# Designing a minibinder against EthD

The site on EthD, a protein of ethyl tert-butyl ether degradation, poses a problem of mixed chemistry. Glutamates and arginines lie close to leucine and alanine on a mostly helical surface, and any charged group that a binder covers gives up favorable contact with water.

Target sequence: MITRYALFEGKVKDGHTEAFRKAVIERILPKWKQFPHATDVRISFAESRDEGAPELSMILAINYPDLEAVEEALASPVRAEARAATEAVLAEFFEGRIHHHVMSASEFKL

Starting binder, 75 residues: SPSRRAELAARARDLLARAQRATSLEEAQSLFQQIHQALRAYRREKGGGEPDAQEREIMSIRRQANDIIRRLESQ

Computed backbone of the complex, before any changes:
């Protein structure tokens, strides 16, 4: 299994946390759910971090069967659509940058 | 056909060279999509099974084009 992460390093503007989270769910998530071959989407919002840890306001995780599925998803029109929706919301609410990591993943149910 | 497959691999190499010179995200994304279509055409010509050497080359070319897009996104 492959997980493609987007790590949103930075800050949500003061007083805008709830509006930001709502905008992500209502305006961006519909595009993130449209990536071809995606099997799962998880959005994680920051609650706390260790002292000295990088400030990650949000983490997006999208699961795919394999690396080829990721490449096909990124070749689709959804890539540009998701980018546009993301940039619009970030311009309103967020100061920082996005890092992408493509990782091999195993999942274990407890 | 072997000739058609070699032509598709050559096209992918040319598209990557152009992507390496791209100055806009839109241009790089368009070239990436064309490389992806060349790979799909190659697979149709070859049929199923394990990737051959040329197919693996085009897959690597597509990955490199994706890396170019990521660098442009970070600017």

All structures and outcomes here come from computation, with no laboratory measurement behind them. Each mutant is made from the incumbent, the best binder so far, and compared with it.

## The binder's second and third helices

Problem: The starting binder has no reliable placement on the target, so its Arg43, in helix 2, has no assignable contacts. What does Arg43Tyr do?

Solution: The mutant is predicted to bind more weakly. It too lacks a dependable placement, so contacts cannot explain the loss.

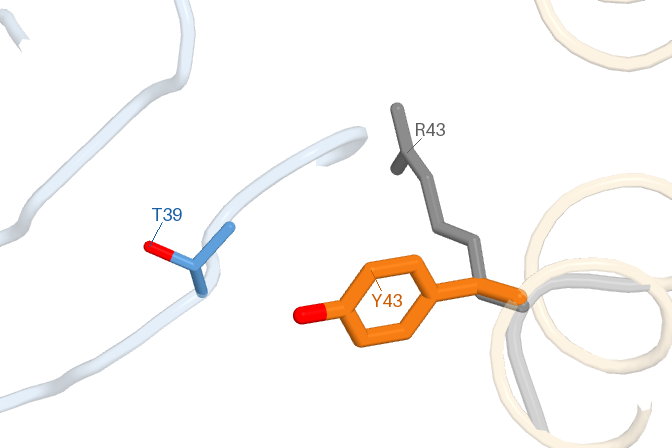
Arg43Tyr near target Thr39, with the old binder laid onto the new pose; the old side chain is gray, the new one orange and target residues blue. Dashes in these pictures mark polar contacts in a single prediction; some don't hold up in repeat predictions, and the text doesn't count them.

Problem: Binder Asn66, in helix 3, likewise has no established partner. Does Asn66Leu help?

Solution: No, predicted binding is weaker, and the binder's position remains uncertain.

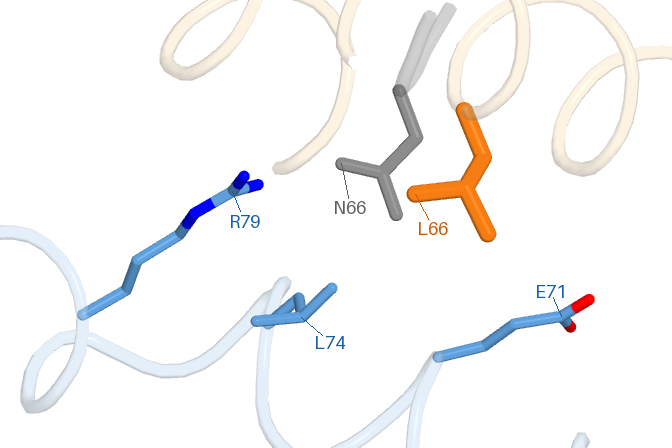
Asn66Leu with target Glu71, Leu74 and Arg79.

Problem: Arg62Lys keeps a positive charge in helix 3, at a position whose contacts are unknown. How does it fare?

Solution: It is predicted to bind more weakly, with no trustworthy structure to say why.

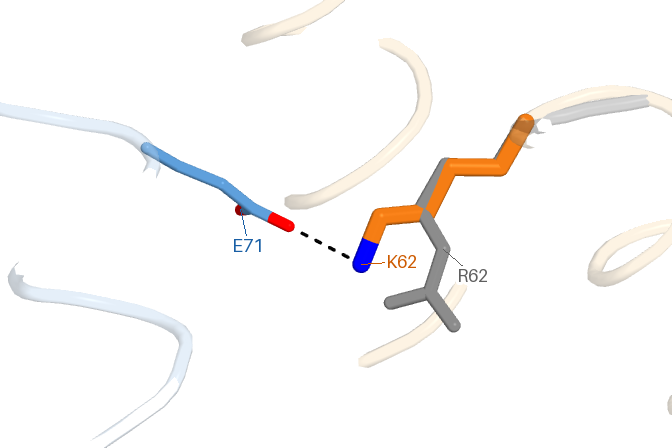
Arg62Lys near target Glu71, with the old binder laid onto the new pose.

Problem: Glu73Leu removes a helix 3 acid, also without defined contacts. What follows?

Solution: Weaker binding is predicted, and the complex is still poorly defined. The starting design remains the incumbent.

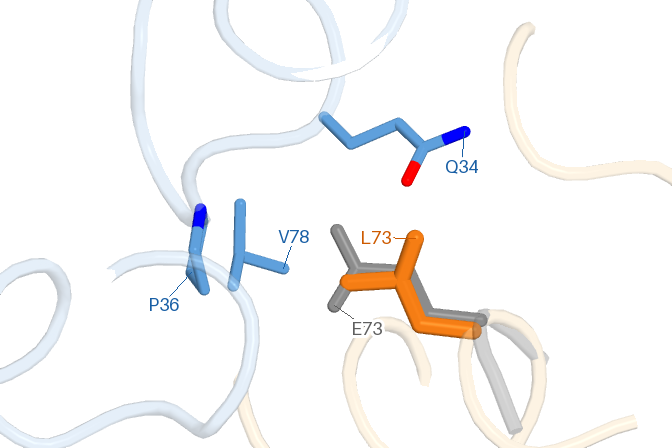
Glu73Leu near target Gln34, Pro36 and Val78, with the old binder laid onto the new pose.

Problem: Gln29Phe puts an aromatic ring in helix 2, replacing an amide with no known partner. What happens?

Solution: This mutant is predicted to bind more tightly and becomes the incumbent. The binder now has a definite placement, with its Phe29 against target Arg79, Ala80 and Arg83. The ring probably suits the alanine methyl group and the hydrocarbon stems of the arginines.

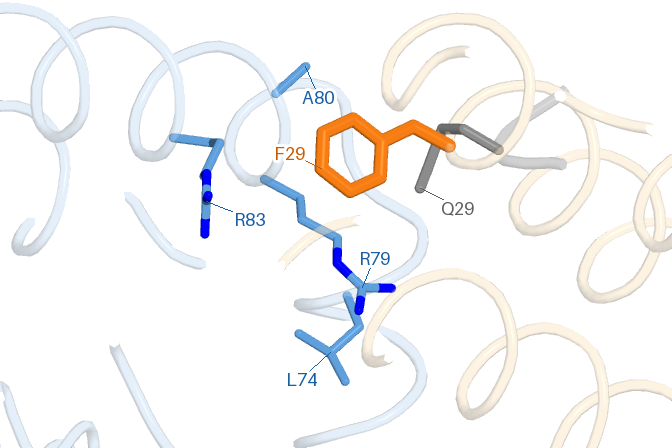
Gln29Phe with target Leu74, Arg79, Ala80 and Arg83.

## Around target Arg83 and His100

Problem: Binder Glu73 now rests against target Arg83 and forms a salt bridge with it. What does Glu73Ile do?

Solution: Predicted binding is much weaker, and the placement becomes unreliable. Isoleucine cannot pair with arginine's charge, and its branching near the backbone may also fit poorly here.

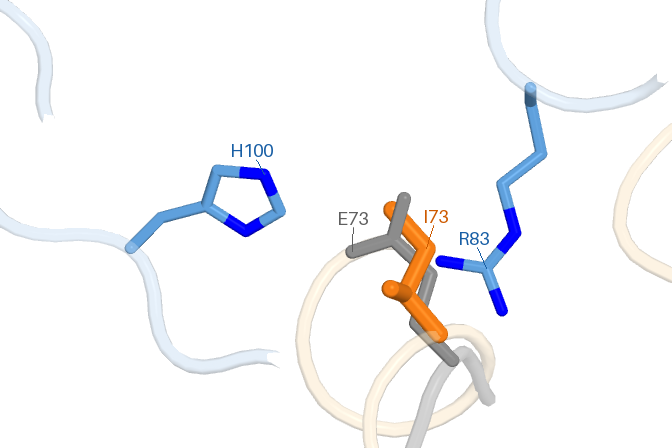
Glu73Ile laid onto the earlier pose, with target Arg83 and His100.

Problem: Binder Arg70, in helix 3, only grazes target His100. How does the charge reversal Arg70Glu fare?

Solution: Tighter binding is predicted, so the mutation joins Gln29Phe in the incumbent. Glu70 forms a salt bridge with target Arg4, and lies against target His100, hydrogen bonding to it. Removing a positive charge near that arginine may matter as much as adding a negative one.

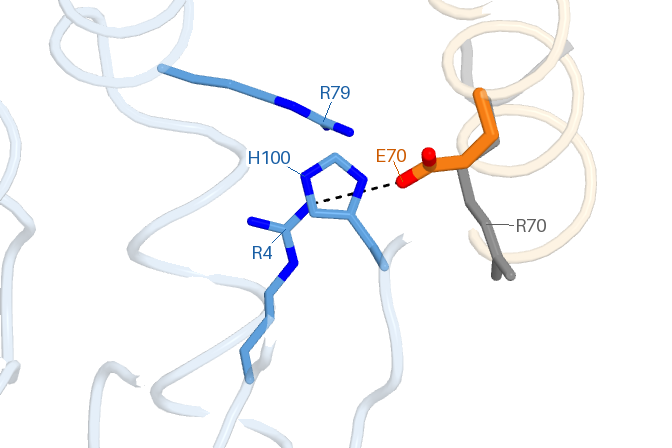
Arg70Glu with target Arg4, Arg79 and His100.

Problem: In this incumbent, Glu73 touches target Arg83 without a salt bridge. What does Glu73Ile do here?

Solution: Again the mutant is predicted to bind far more weakly and cannot be placed reliably. That one salt bridge therefore seems an incomplete account of glutamate's value.

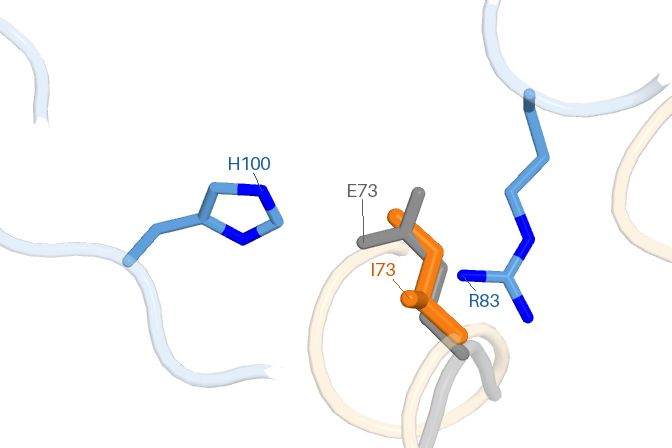
Glu73Ile laid onto the earlier pose, beside target Arg83 and His100.

## From target Glu68 to Arg83

Problem: Binder Arg62 forms salt bridges with target Glu68 and Glu71 and leans on the latter. What comes of Arg62Ala?

Solution: Binding is predicted to be much weaker. Ala62 makes no lasting contact, and although binder Arg43 gains a salt bridge to target Glu71, binder Glu70 loses its hydrogen bond to target His100. Alanine is probably too small to reach across the interface.

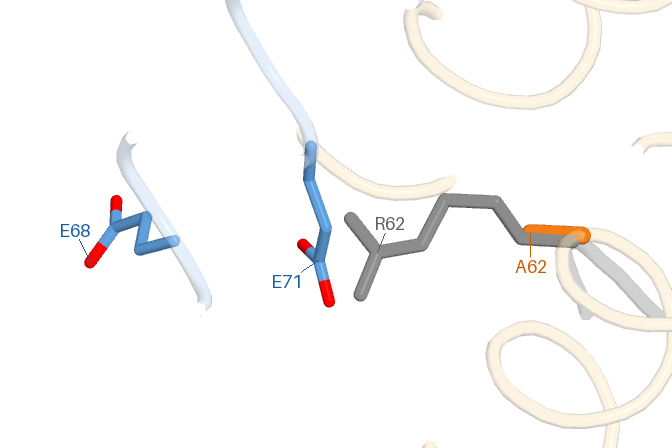
Arg62Ala with target Glu68 and Glu71.

Problem: Glu73Gln keeps the shape of the side chain touching target Arg83 but removes its charge. What is the effect?

Solution: The mutant is expected to bind far more weakly, and it has no settled position. Since the shapes are so similar, the charge likely matters.

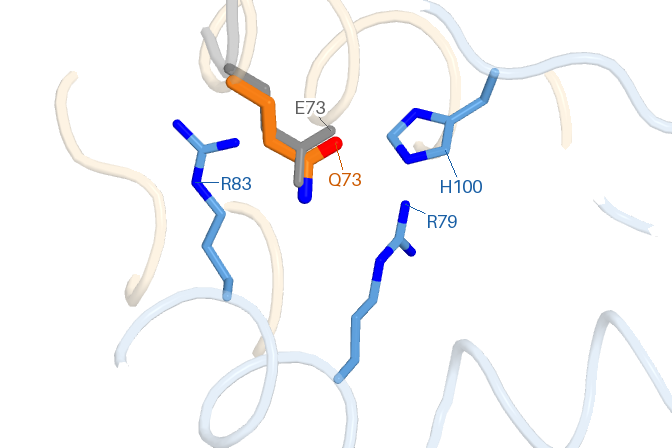
Glu73Gln laid onto the earlier pose, with target Arg79, Arg83 and His100.

Problem: Binder Asn66 now hydrogen bonds to target Arg79. How does Asn66Leu fare in this setting?

Solution: Much weaker binding is predicted, and the placement turns uncertain. Leucine is similar in size but cannot accept that hydrogen bond, a plausible cause.

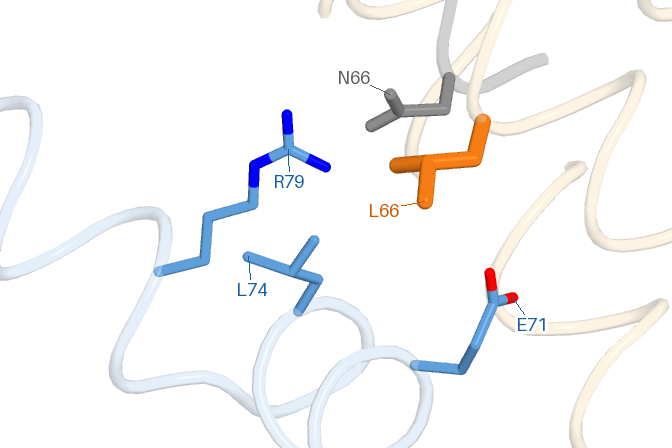
Asn66Leu beside target Glu71, Leu74 and Arg79.

Problem: Arg62Phe replaces the arginine paired with target Glu68 and Glu71 by an uncharged ring. What follows?

Solution: This mutant is predicted to bind far more tightly and becomes the incumbent. Phe62 lies against target Glu71, and the binder shifts. Its Phe29 leaves target Arg79, Ala80 and Arg83 for Ala75, while its Arg43 meets target Glu68 and forms a salt bridge with Glu71. A broad ring may supply packing that alanine and flexible lysine cannot, while another arginine takes over the charge pairing.

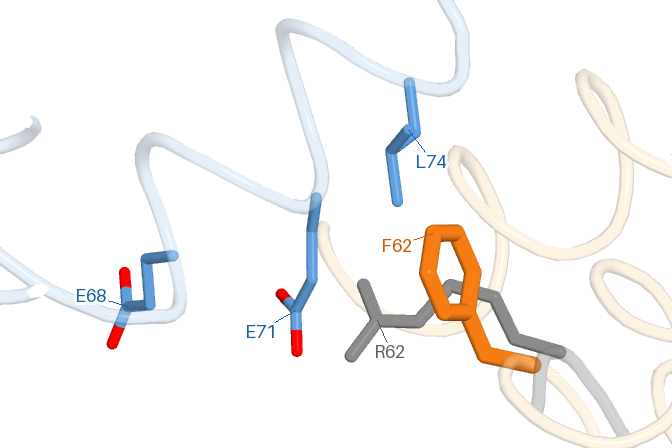
Arg62Phe with target Glu68, Glu71 and Leu74.

## Around target Arg79 and Glu71

Problem: Binder Asn66 retains its hydrogen bond to target Arg79. What does the longer, flexible side chain of Asn66Met do?

Solution: Predicted binding weakens. Met66 only brushes target Leu74 and Arg79. Binder Ile69 also loses contact with that arginine, and binder Glu73 loses a backbone hydrogen bond with target Arg83. Asparagine may help seat this whole stretch of helix.

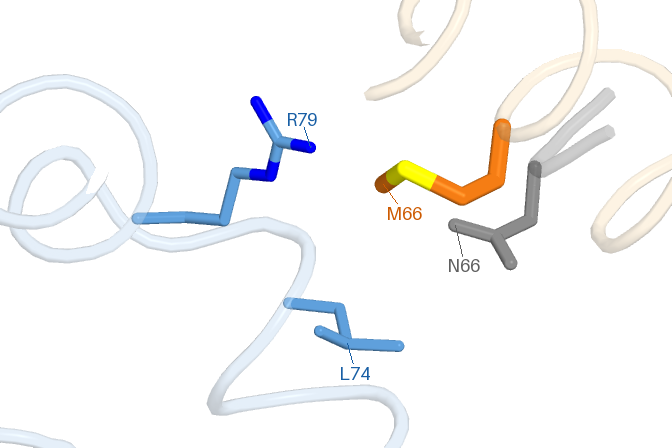
Asn66Met with target Leu74 and Arg79.

Problem: Binder Glu73 now has a salt bridge to target Arg79, plus packing and a backbone hydrogen bond with target Arg83. What about Glu73Lys?

Solution: It is predicted to bind much more weakly, with no reliable placement. Lysine probably meets repulsion from both arginines.

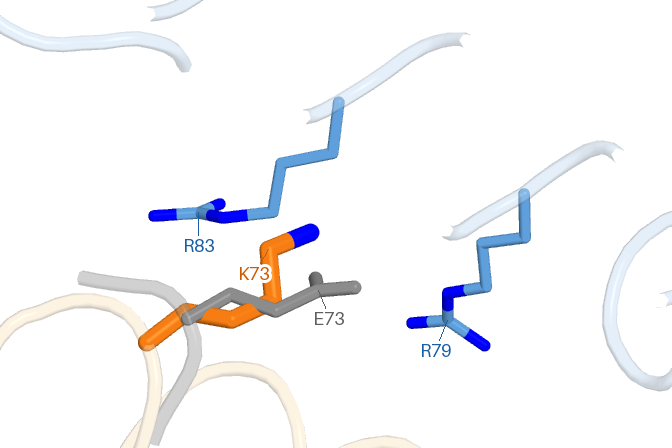
Glu73Lys laid onto the earlier pose, with target Arg79 and Arg83.

Problem: Binder Leu39, in helix 2, scarcely reaches target Glu71. Does Leu39Lys help?

Solution: No, the mutant is predicted to bind more weakly. Lys39 forms a salt bridge with target Glu71, but binder Arg43 loses its own bridge there and its packing against target Glu68. The two positive side chains appear to compete for one acid.

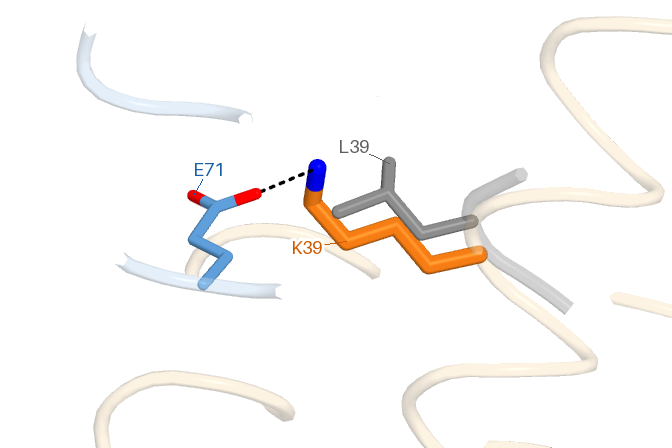
Leu39Lys with target Glu71.

Problem: Asn66Trp swaps the amide bonded to target Arg79 for a large aromatic group. How does it fare?

Solution: Far weaker binding is predicted, and the binder's position is no longer clear. Tryptophan lacks the amide's acceptor oxygen and may also be too bulky.

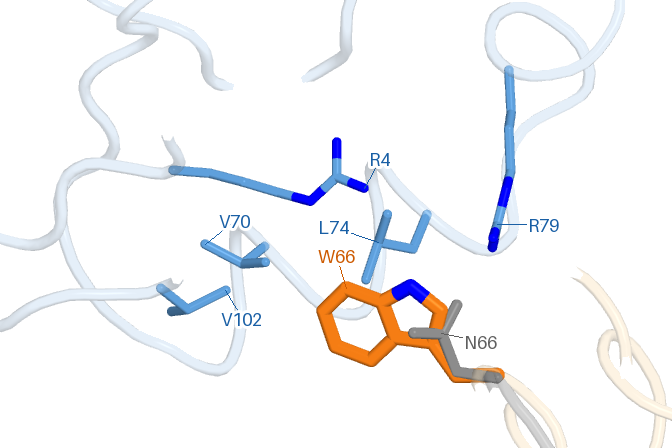
Asn66Trp laid onto the earlier pose, with target Arg4, Val70, Leu74, Arg79 and Val102.

Problem: Glu73Leu puts a hydrophobic side chain where glutamate engages target Arg79 and Arg83. What happens in this incumbent?

Solution: The mutant is predicted to bind more weakly, though the loss is smaller than with lysine. Leu73 still touches target Arg83, binder Glu70 gains a salt bridge to target Arg79, and binder Phe29 reaches target Ser76. These contacts may partly compensate for the missing acid.

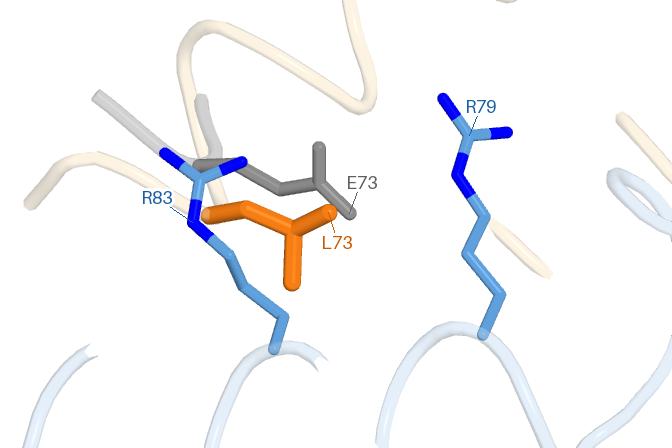
Glu73Leu with target Arg79 and Arg83.

Problem: With binder Glu73 engaging those same two target arginines, what does Glu73Gln do?

Solution: Predicted binding is far weaker, and no dependable placement remains. This again points to charge, although the contacts do not explain why glutamine fares worse than leucine.

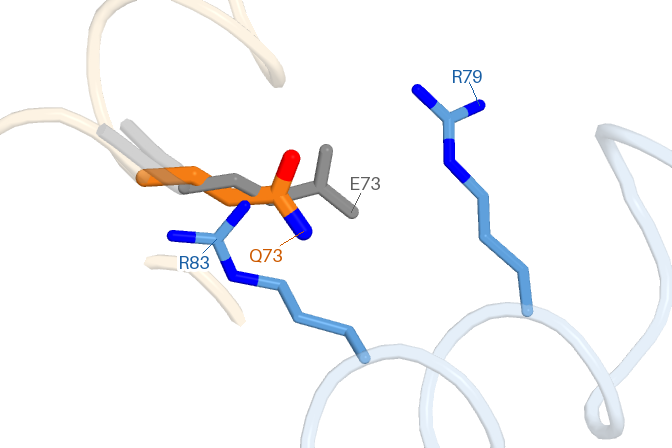
Glu73Gln laid onto the earlier pose, with target Arg79 and Arg83.

Problem: Binder Glu70 forms a salt bridge with target Arg4. What comes of Glu70Ser?

Solution: Predicted binding is about unchanged, and the incumbent keeps Glu70. Ser70 hydrogen bonds to target Arg79 instead, suggesting that one polar contact can stand in for another here.

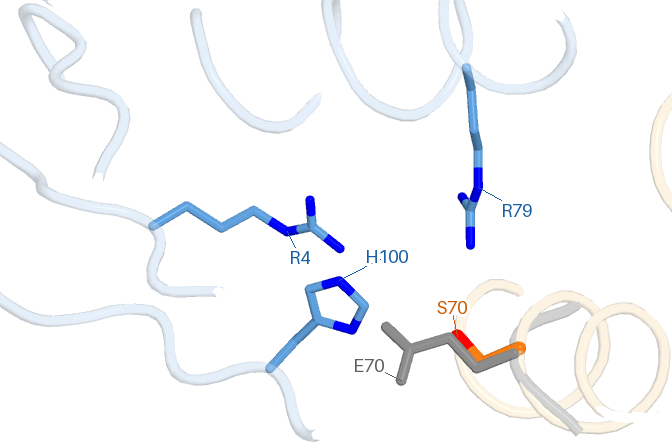
Glu70Ser with target Arg4, Arg79 and His100.

## The whole interface

The best design of the series carries Gln29Phe/Arg62Phe/Arg70Glu and is predicted to bind far more tightly than the start, through a confidently modelled interface.

Final sequence: SPSRRAELAARARDLLARAQRATSLEEAFSLFQQIHQALRAYRREKGGGEPDAQEREIMSIFRQANDIIERLESQ

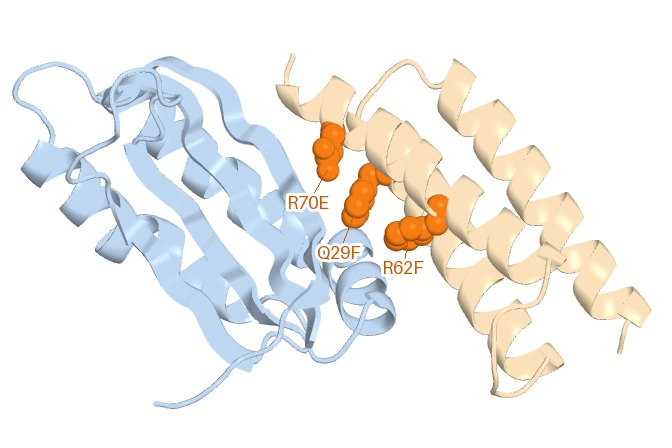
The final complex, with the target pale blue, the binder pale orange and side chains that differ from the start as orange spheres.

On binder helix 2, the predictions favor phenylalanine at position 29, against target Ala75, and an Arg43 free to pair with target Glu68 and Glu71. Other residues contribute contacts but are untested by mutation: binder Phe32 covers target Leu74 and Ala75, binder Gln33 hydrogen bonds to that alanine's backbone, and binder His36 lies against target Glu71, Glu72 and Ala75.

On helix 3, they favor an aromatic ring at position 62 against target Glu71, a small hydrogen bond acceptor, asparagine, at 66 for target Arg79, and glutamate at 73 for target Arg79 and Arg83. Binder Ile69, also untested, adds packing against target Arg79. Position 70 does better with glutamate than arginine, and serine serves about as well as glutamate.

The predictions disfavor alanine at binder position 62, hydrophobic replacements at 66, neutral or positive side chains at 73, and a lysine at 39 that may compete with an existing salt bridge.